Shaping a minibinder for a bacterial helix-turn-helix transcriptional regulator

A tryptophan lies among the strands of this binding site, its broad ring surrounded by both hydrophobic and charged side chains. It belongs to the target, a bacterial helix-turn-helix transcriptional regulator. The binder is a three-helix protein of 84 residues.

Target sequence: MTDAPKAVFQKPAVLGEPRELGEPRELGEPREPYEPRGRLDPAGFERHVQFRTVPPPPDLDRFIEHFWVIRWDSALGHYDSGEVMHRPYVDIFLSAQESGIQGTFRGKRTYSAAGSGRIVGVRFRPGAFHAFWPHEMADLQDKVVPLSAVFSWADAKGIAELLAADDDAVIATLLERIRAASPVADGTLEELNAIIAAVETEAGLTTVSAVGEAFGRSERWLQQAFRDHLGIGLKWLLQRKRLLAAAAEIRLSEAPDWVGIAYDLGYSSQQHFITDFRTVLGETPVQYHKGLTR

Starting binder: MSKKEKKRREIVERAKEEFYAELIKLLIELAMNGIYDEEVFKYVSRKVNKIVEELIEKYKEYDVGEELRDIMEAFFLQIEKVRK

Co-folded model of the target and the binder:
Amino acid sequence: MTDAPKAVFQKPAVLGEPRELGEPRELGEPREPYEPRGRLDPAGFERHVQFRTVPPPPDLDRFIEHFWVIRWDSALGHYDSGEVMHRPYVDIFLSAQESGIQGTFRGKRTYSAAGSGRIVGVRFRPGAFHAFWPHEMADLQDKVVPLSAVFSWADAKGIAELLAADDDAVIATLLERIRAASPVADGTLEELNAIIAAVETEAGLTTVSAVGEAFGRSERWLQQAFRDHLGIGLKWLLQRKRLLAAAAEIRLSEAPDWVGIAYDLGYSSQQHFITDFRTVLGETPVQYHKGLTR
Amino acid sequence: MSKKEKKRREIVERAKEEFYAELIKLLIELAMNGIYDEEVFKYVSRKVNKIVEELIEKYKEYDVGEELRDIMEAFFLQIEKVRK
Repeated sequence: MTDAPKAVFQKPAVLGEPRELGEPRELGEPREPYEPRGRLDPAGFERHVQFRTVPPPPDLDRFIEHFWVIRWDSALGHYDSGEVMHRPYVDIFLSAQESGIQGTFRGKRTYSAAGSGRIVGVRFRPGAFHAFWPHEMADLQDKVVPLSAVFSWADAKGIAELLAADDDAVIATLLERIRAASPVADGTLEELNAIIAAVETEAGLTTVSAVGEAFGRSERWLQQAFRDHLGIGLKWLLQRKRLLAAAAEIRLSEAPDWVGIAYDLGYSSQQHFITDFRTVLGETPVQYHKGLTR
Repeated sequence: MSKKEKKRREIVERAKEEFYAELIKLLIELAMNGIYDEEVFKYVSRKVNKIVEELIEKYKEYDVGEELRDIMEAFFLQIEKVRK
């Protein structure tokens, strides 16, 4: 399953955003011919880091969004992660230095690596890890839990043996081990993912009541089902959607009305707006706007 | 080769090493926060641009900008290949 090609131009802004960018390719960098000598080393970065994803097979598609692999050969040293953007995802990840089950994070996460390394990960669909986790999903928030808490094979020796293989063999083994856990999809999981998809695409689904009407569910059922499967409530997901919409408006504005925006989003305090905005977008509203005008 | 040009080469390599390390950290954050999530990608992109600006300013006497921007383009091309 792959994204539409359209995203490729968005930005890689990529290509994009070193100084200024327009749409299409606006950096202020017109389409100049590449200078051939000495300045081009596109393979140089790929020699230092490799990054890819692998889709799940059909039988696990309802549980797994993708596998991912990063390899690198630069010494990273100890570092704190940047701002963690709050997402309703659970990953498992394996590396020589650290392996575990990562729930959602609202605070900073420290990660250390030195020299060359590799991380192999599995991204579970929202709520899907509930099928493997024998505790409250909220207990995974802001934690990295040992893999062996769910997967008895995944003690330090088992992980080391697995990581001795190449990437494709590691992924194949992870697939077999996840299958062996015999996860059972329930209708609640499928319904919650349909609700999440609708909330992301439908402008009118802005309250728990509206979602309840659209899906024939009580507000109590919705809040409990989301908390049970994702460890977070539907009300927060709806506020997240509103913050993302506000960020899109900020992108189009020359001089955002910060007080007005916070009020329109239902915040009684600008401090609470700033905190939630940073949680969702990874930076403060002012930083976010400043980065767009450069 | 002149002493000044030899020094510039040393500084450029140092700037490149610093940039590679930061980019790899950001790739790990992208992977763990959401490779296909558009807002996570925008966040990473803003951080990359900030780091480039900071490194260019740090080494402004040696004009490292072209080399760092070449690395930045390669970084985003690799992400686009993954996200296709």

All structures here are predicted, and each outcome is a computed judgement of the interface rather than a measurement. Residues of the target are labelled as such, and all others are the binder's.

At the start, helix 1 lies across that tryptophan, target W68, and its neighbours. Helix 2 faces a charged region around target R251 and E283, and helix 3 meets target F45 and F51.

Round 1 makes M72F/E80Y, which underperforms the starting design in silico by a wide margin. M72 has no lasting partner, whereas F72 reaches target L40, and Y80 loses the faint contacts of E80. The binder resettles, and helix 1 loses contacts with target F51, I119 and R123, which may outweigh the gain. Both edits are dropped.

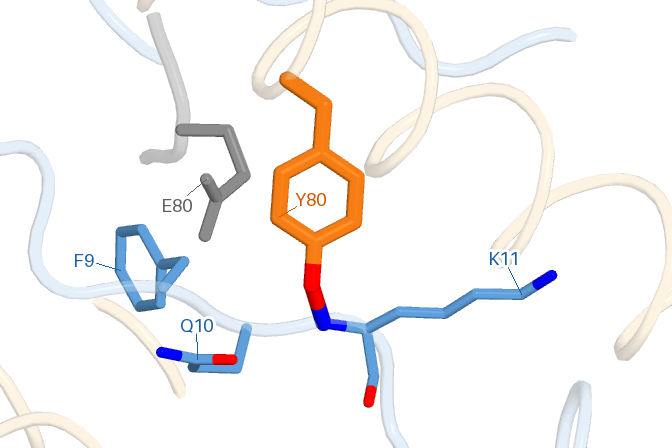
E80Y near target F9, Q10 and K11, with the old binder laid onto the new pose, the old side chain gray, the new one orange and target residues blue. Dashes in these pictures mark polar contacts in a single prediction; some don't hold up in repeat predictions, and the text doesn't count them.

In round 2, K42F/A74M outperforms the starting design in silico. On helix 2, K42 holds a positive charge near target R251, while F42 rests against that arginine without repulsion. On helix 3, A74 reaches only target F45, while the longer M74 also covers target L40 and P42, a hydrophobic stretch of loop. Either change could explain the gain, and the pair becomes the best design so far.

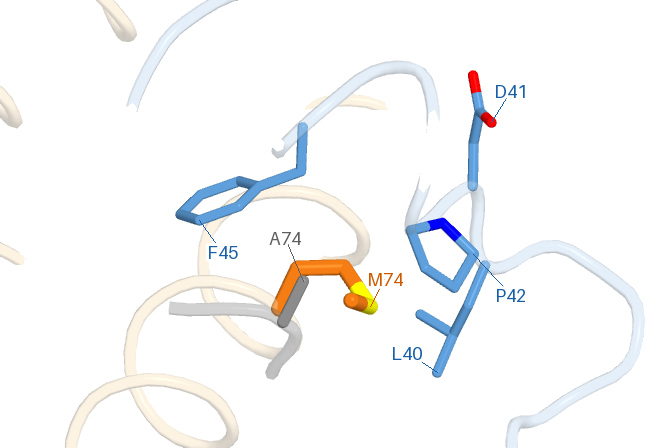
A74M with target L40, D41, P42 and F45.

Round 3 brings A31G/E73M/M74R, which underperforms the best design so far in silico and is discarded. The methyl of A31 sits against target F51, W68 and I70, which glycine only grazes. M73 and R74 both lose target L40, and R74 puts a charge beside target P42 and F45. Poorer hydrophobic contact at either site is a plausible cause.

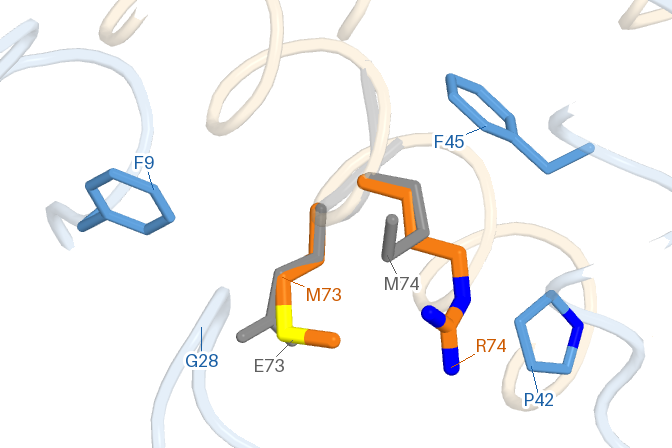
M74R and E73M with target F9, G28, P42 and F45, the old binder overlaid on the new pose.

With E38D/E39D/R46Q, round 4 performs about the same in silico, and the edits are not kept. D38 lets go of target P12. The shorter D39 retains the salt bridge to target R251 but loses the hydrogen bond to target Y288. Q46 gives up the salt bridge to target E283, suggesting that these outlying contacts are dispensable.

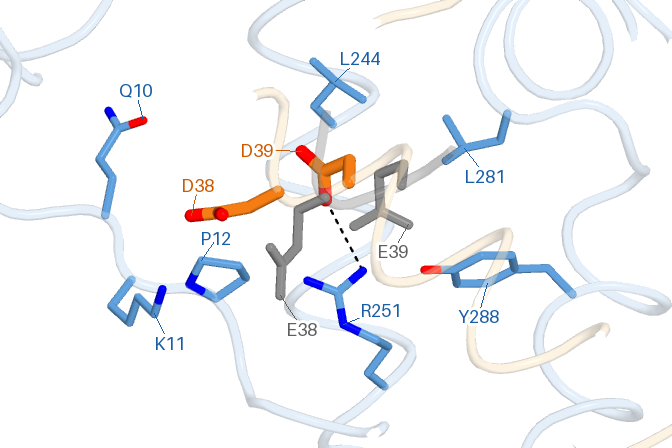
E39D and E38D with target P12, L244, R251, L281 and Y288.

Round 5, M32A/D37R/K84A, underperforms in silico and is set aside. M32 on helix 1 fits among the target aromatics W68, F93 and Y111, whereas alanine keeps only the backbone hydrogen bonds. R37 finds target Y89, E39 trades target R251 for target R240, and position 84 stays unengaged. The emptied aromatic pocket is a likely cost, though it is not tested alone.

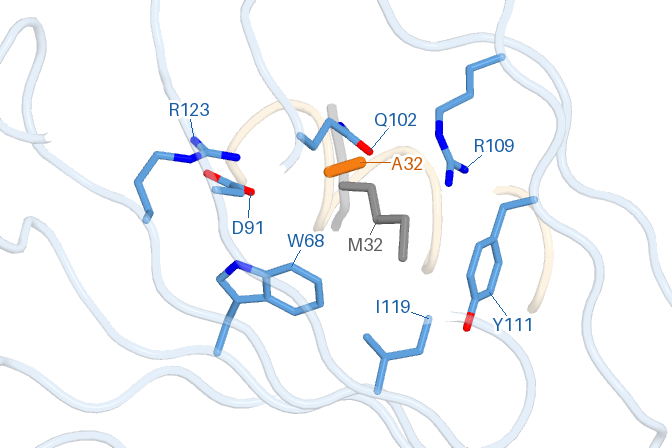
M32A with target W68, D91, Q102, Y111 and R123.

I28Y/N49Y/E66D, in round 6, roughly ties the best design so far in silico and is not adopted. Y28 keeps target Y111 and I119 but exchanges target I70 and W72 for target S81, G82 and V84, while M32 loses part of its pocket. D66 gains a salt bridge to target R37, and Y49 finds no partner. Gains and losses may cancel.

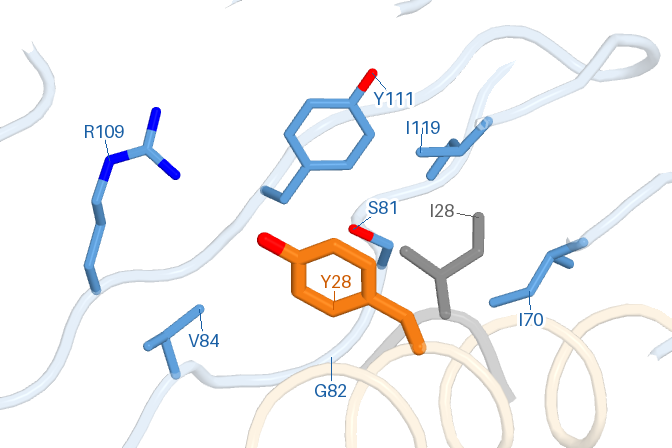
I28Y with target I70, S81, G82, V84, Y111 and I119.

Round 7 introduces E18I/M32Q/F76Y, and the result underperforms in silico, so nothing carries forward. I18 settles against target L76, and position 76 of the binder remains off the interface. Q32 holds target W68 but loses target F93 and Y111. Glutamine is about as long as methionine but polar, which suggests that the pocket needs hydrophobicity as well as reach.

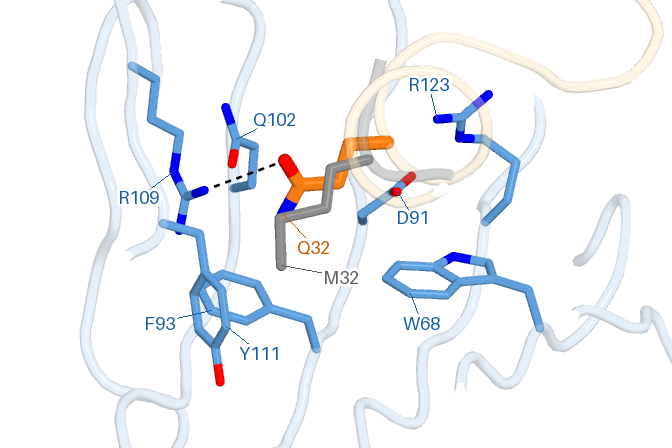
M32Q with target W68, F93, Q102 and Y111.

In round 8, K25V/M32F/Q78M outperforms the best design so far in silico and replaces it. F32 keeps the methionine's partners and adds target D91 and Q102, as might be expected of a ring filling an aromatic pocket. V25 adds target D80 to the contact with target Y79. M78 extends beyond target F45 to target Q50 and F51. All three gain contact, so the credit cannot be assigned to one.

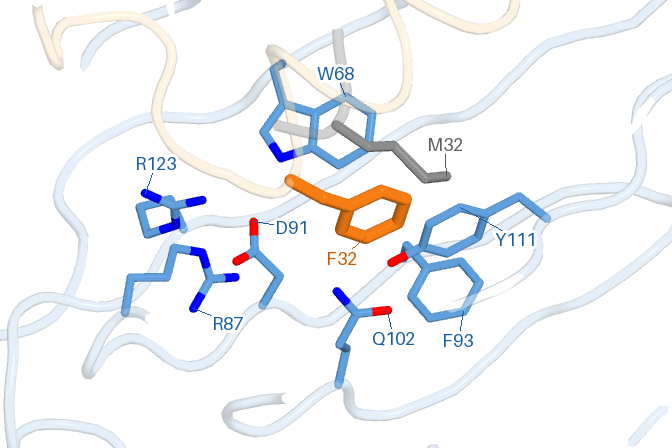
M32F with target W68, D91, F93, Q102 and Y111.

Round 9 makes L30Q/D70Y, which underperforms in silico and is dropped. Position 30 is marginal in both forms, brushing target F51 as leucine and target M85 as glutamine. Y70 keeps target L40 and adds target D41 and P42. These local contacts do not explain the result, although I35 parts from target F51 and H66 as the binder moves.

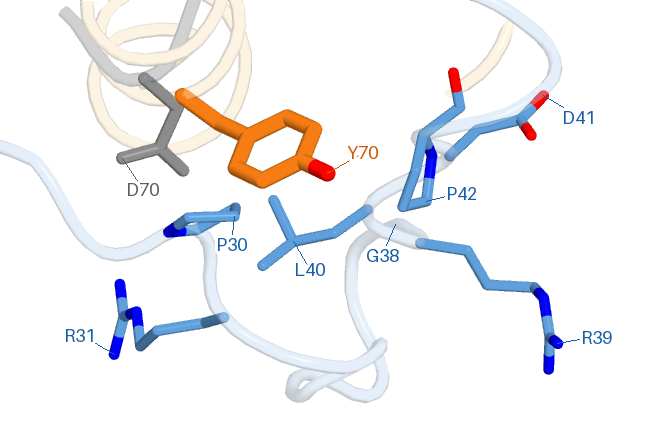
D70Y with target R39, L40, D41 and P42.

Y20S/A31K/R46L, in round 10, underperforms heavily in silico and is rejected. K31 gains a hydrogen bond to target H66, but it brings a long, charged chain against target F51 and W68, close to the equally positive target R123. Crowding and repulsion there are plausible causes. S20 keeps the tyrosine's partners, target F45 and H48, with much less surface to offer, and L46 loses the salt bridge to target E283.

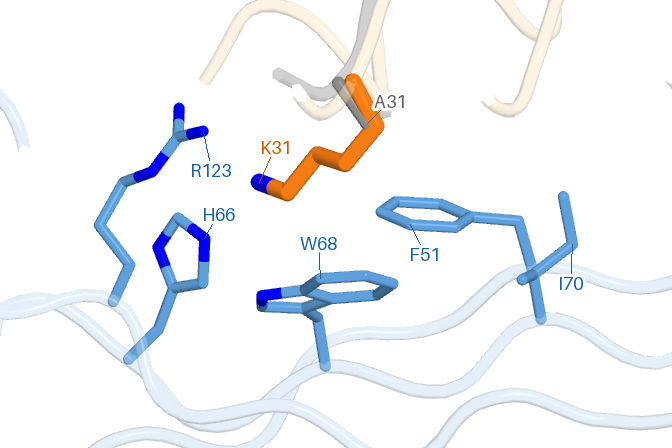
A31K with target F51, H66, W68, I70 and R123.

Round 11 tries I35K/M74D, which underperforms by a large margin in silico and is not kept. In the loop after helix 1, I35 nestles against target F51, H66 and W68, and lysine leaves them to pair with target E200. D74 abandons target L40, P42 and F45 for a salt bridge with target R39, near the like-charged target D41. The new ion pairs apparently cannot replace the hydrophobic contacts.

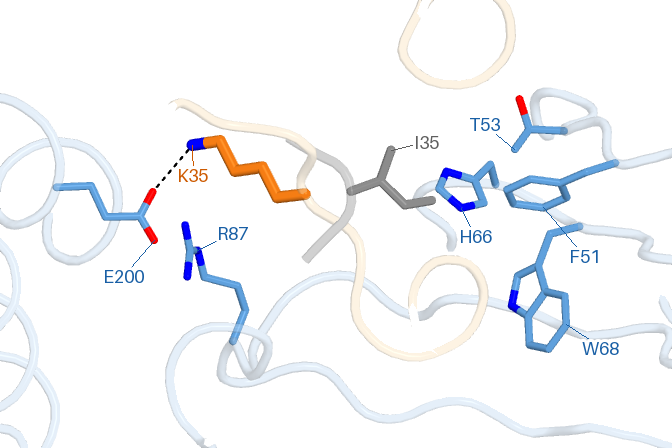
I35K with target F51, H66, W68 and E200.

For round 12 the edits are L27I/R46E/I71F, and they underperform in silico, leaving the best design so far unchanged. I27 keeps target F51 and I70 and adds target V49, but F71 only skims target F45, which I71 contacts well. E46 loses target E283 and Y288. Since the neutral Q46 is tolerated in round 4, any cost at this position may reflect charge reversal more than the missing salt bridge.

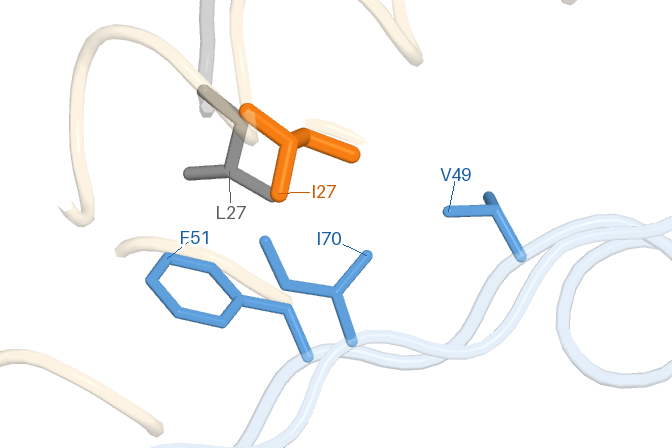
L27I with target V49, F51 and I70.

Round 13, A31F/N33I, sharply underperforms in silico and is discarded. F31 adds target F51 and I70 to the contact with target W68, but the binder is displaced and I35 loses target F51. I33 forfeits the asparagine's hydrogen bond to the backbone of target M85. Excess bulk at 31, the lost bond, or both may be responsible.

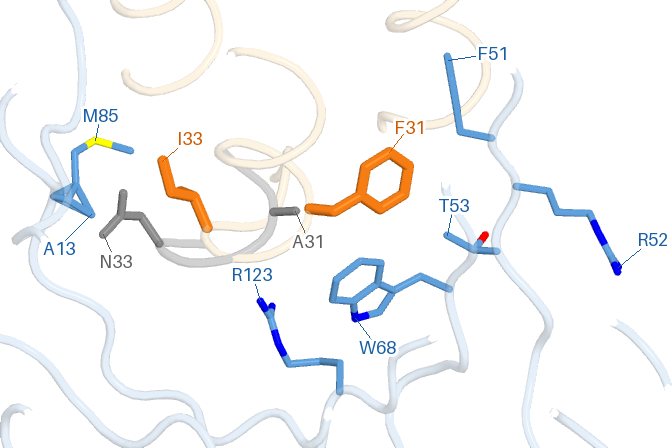
A31F and N33I with target F51, W68, M85 and R123.

In round 14, K4R/F32L comes out about level in silico and is not adopted. Position 4 lies off the interface either way. L32 loses target D91, F93 and Q102 but keeps target W68 and Y111, gains target V84 and preserves the backbone hydrogen bonds. A sizeable hydrophobic side chain seems to suffice here, even without a ring.

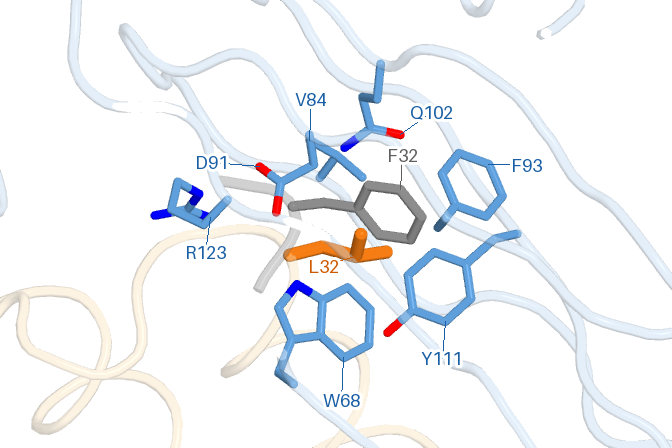
F32L with target W68, V84, F93 and Y111.

Round 15 applies L27V/R46K/D63P, with no clear change in silico, so the best design so far stands. V27 still meets target F51 and I70 and adds target V49. K46 preserves the salt bridge to target E283, and position 63 has no partner before or after. The two interface edits conserve their chemistry, which probably explains the tie.

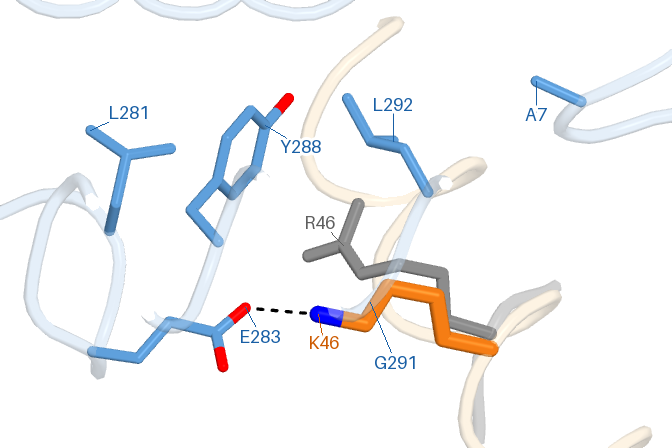
R46K with target L281, E283, Y288 and L292.

The overall best is the design from round 8, carrying K25V/M32F/K42F/A74M/Q78M. It far outperforms the start in silico, and its interface is predicted with confidence.

Final binder: MSKKEKKRREIVERAKEEFYAELIVLLIELAFNGIYDEEVFFYVSRKVNKIVEELIEKYKEYDVGEELRDIMEMFFLMIEKVRK

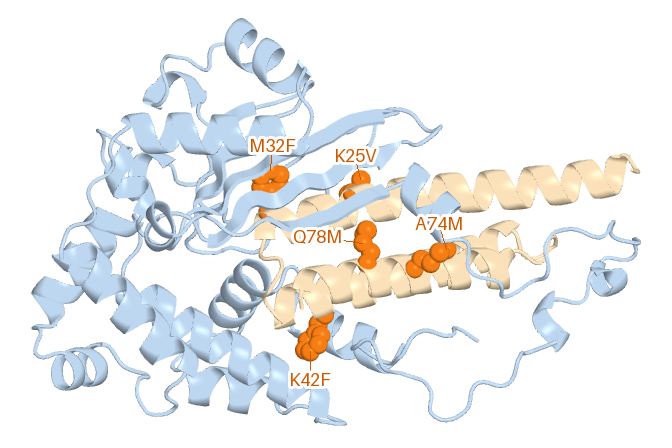
The final complex, with the target pale blue, the binder pale orange and the side chains that differ from the start as orange spheres.

Because every round combines edits, the preferences of single positions are inferences. The predictions favor a sizeable hydrophobic residue at 32, such as phenylalanine or leucine, in the pocket lined by target W68, F93 and Y111, with its backbone hydrogen-bonded to target R87 and R123. Around it they favor an aliphatic side chain at 27, alanine at 31, asparagine at 33 and isoleucine at 35. On helix 3, methionines at 74 and 78 suit the surface formed by target L40, P42, F45 and F51. On helix 2, phenylalanine at 42 and an acidic residue at 39 suit target R251, while 46 tolerates arginine, lysine or glutamine.

The predictions disfavor designs with a small or polar residue at 32, glycine or bulk at 31, a charge at 35 or 74, or like charges facing across the interface. Above all, they favor keeping the target's hydrophobic patches covered, even where a new salt bridge is available in exchange.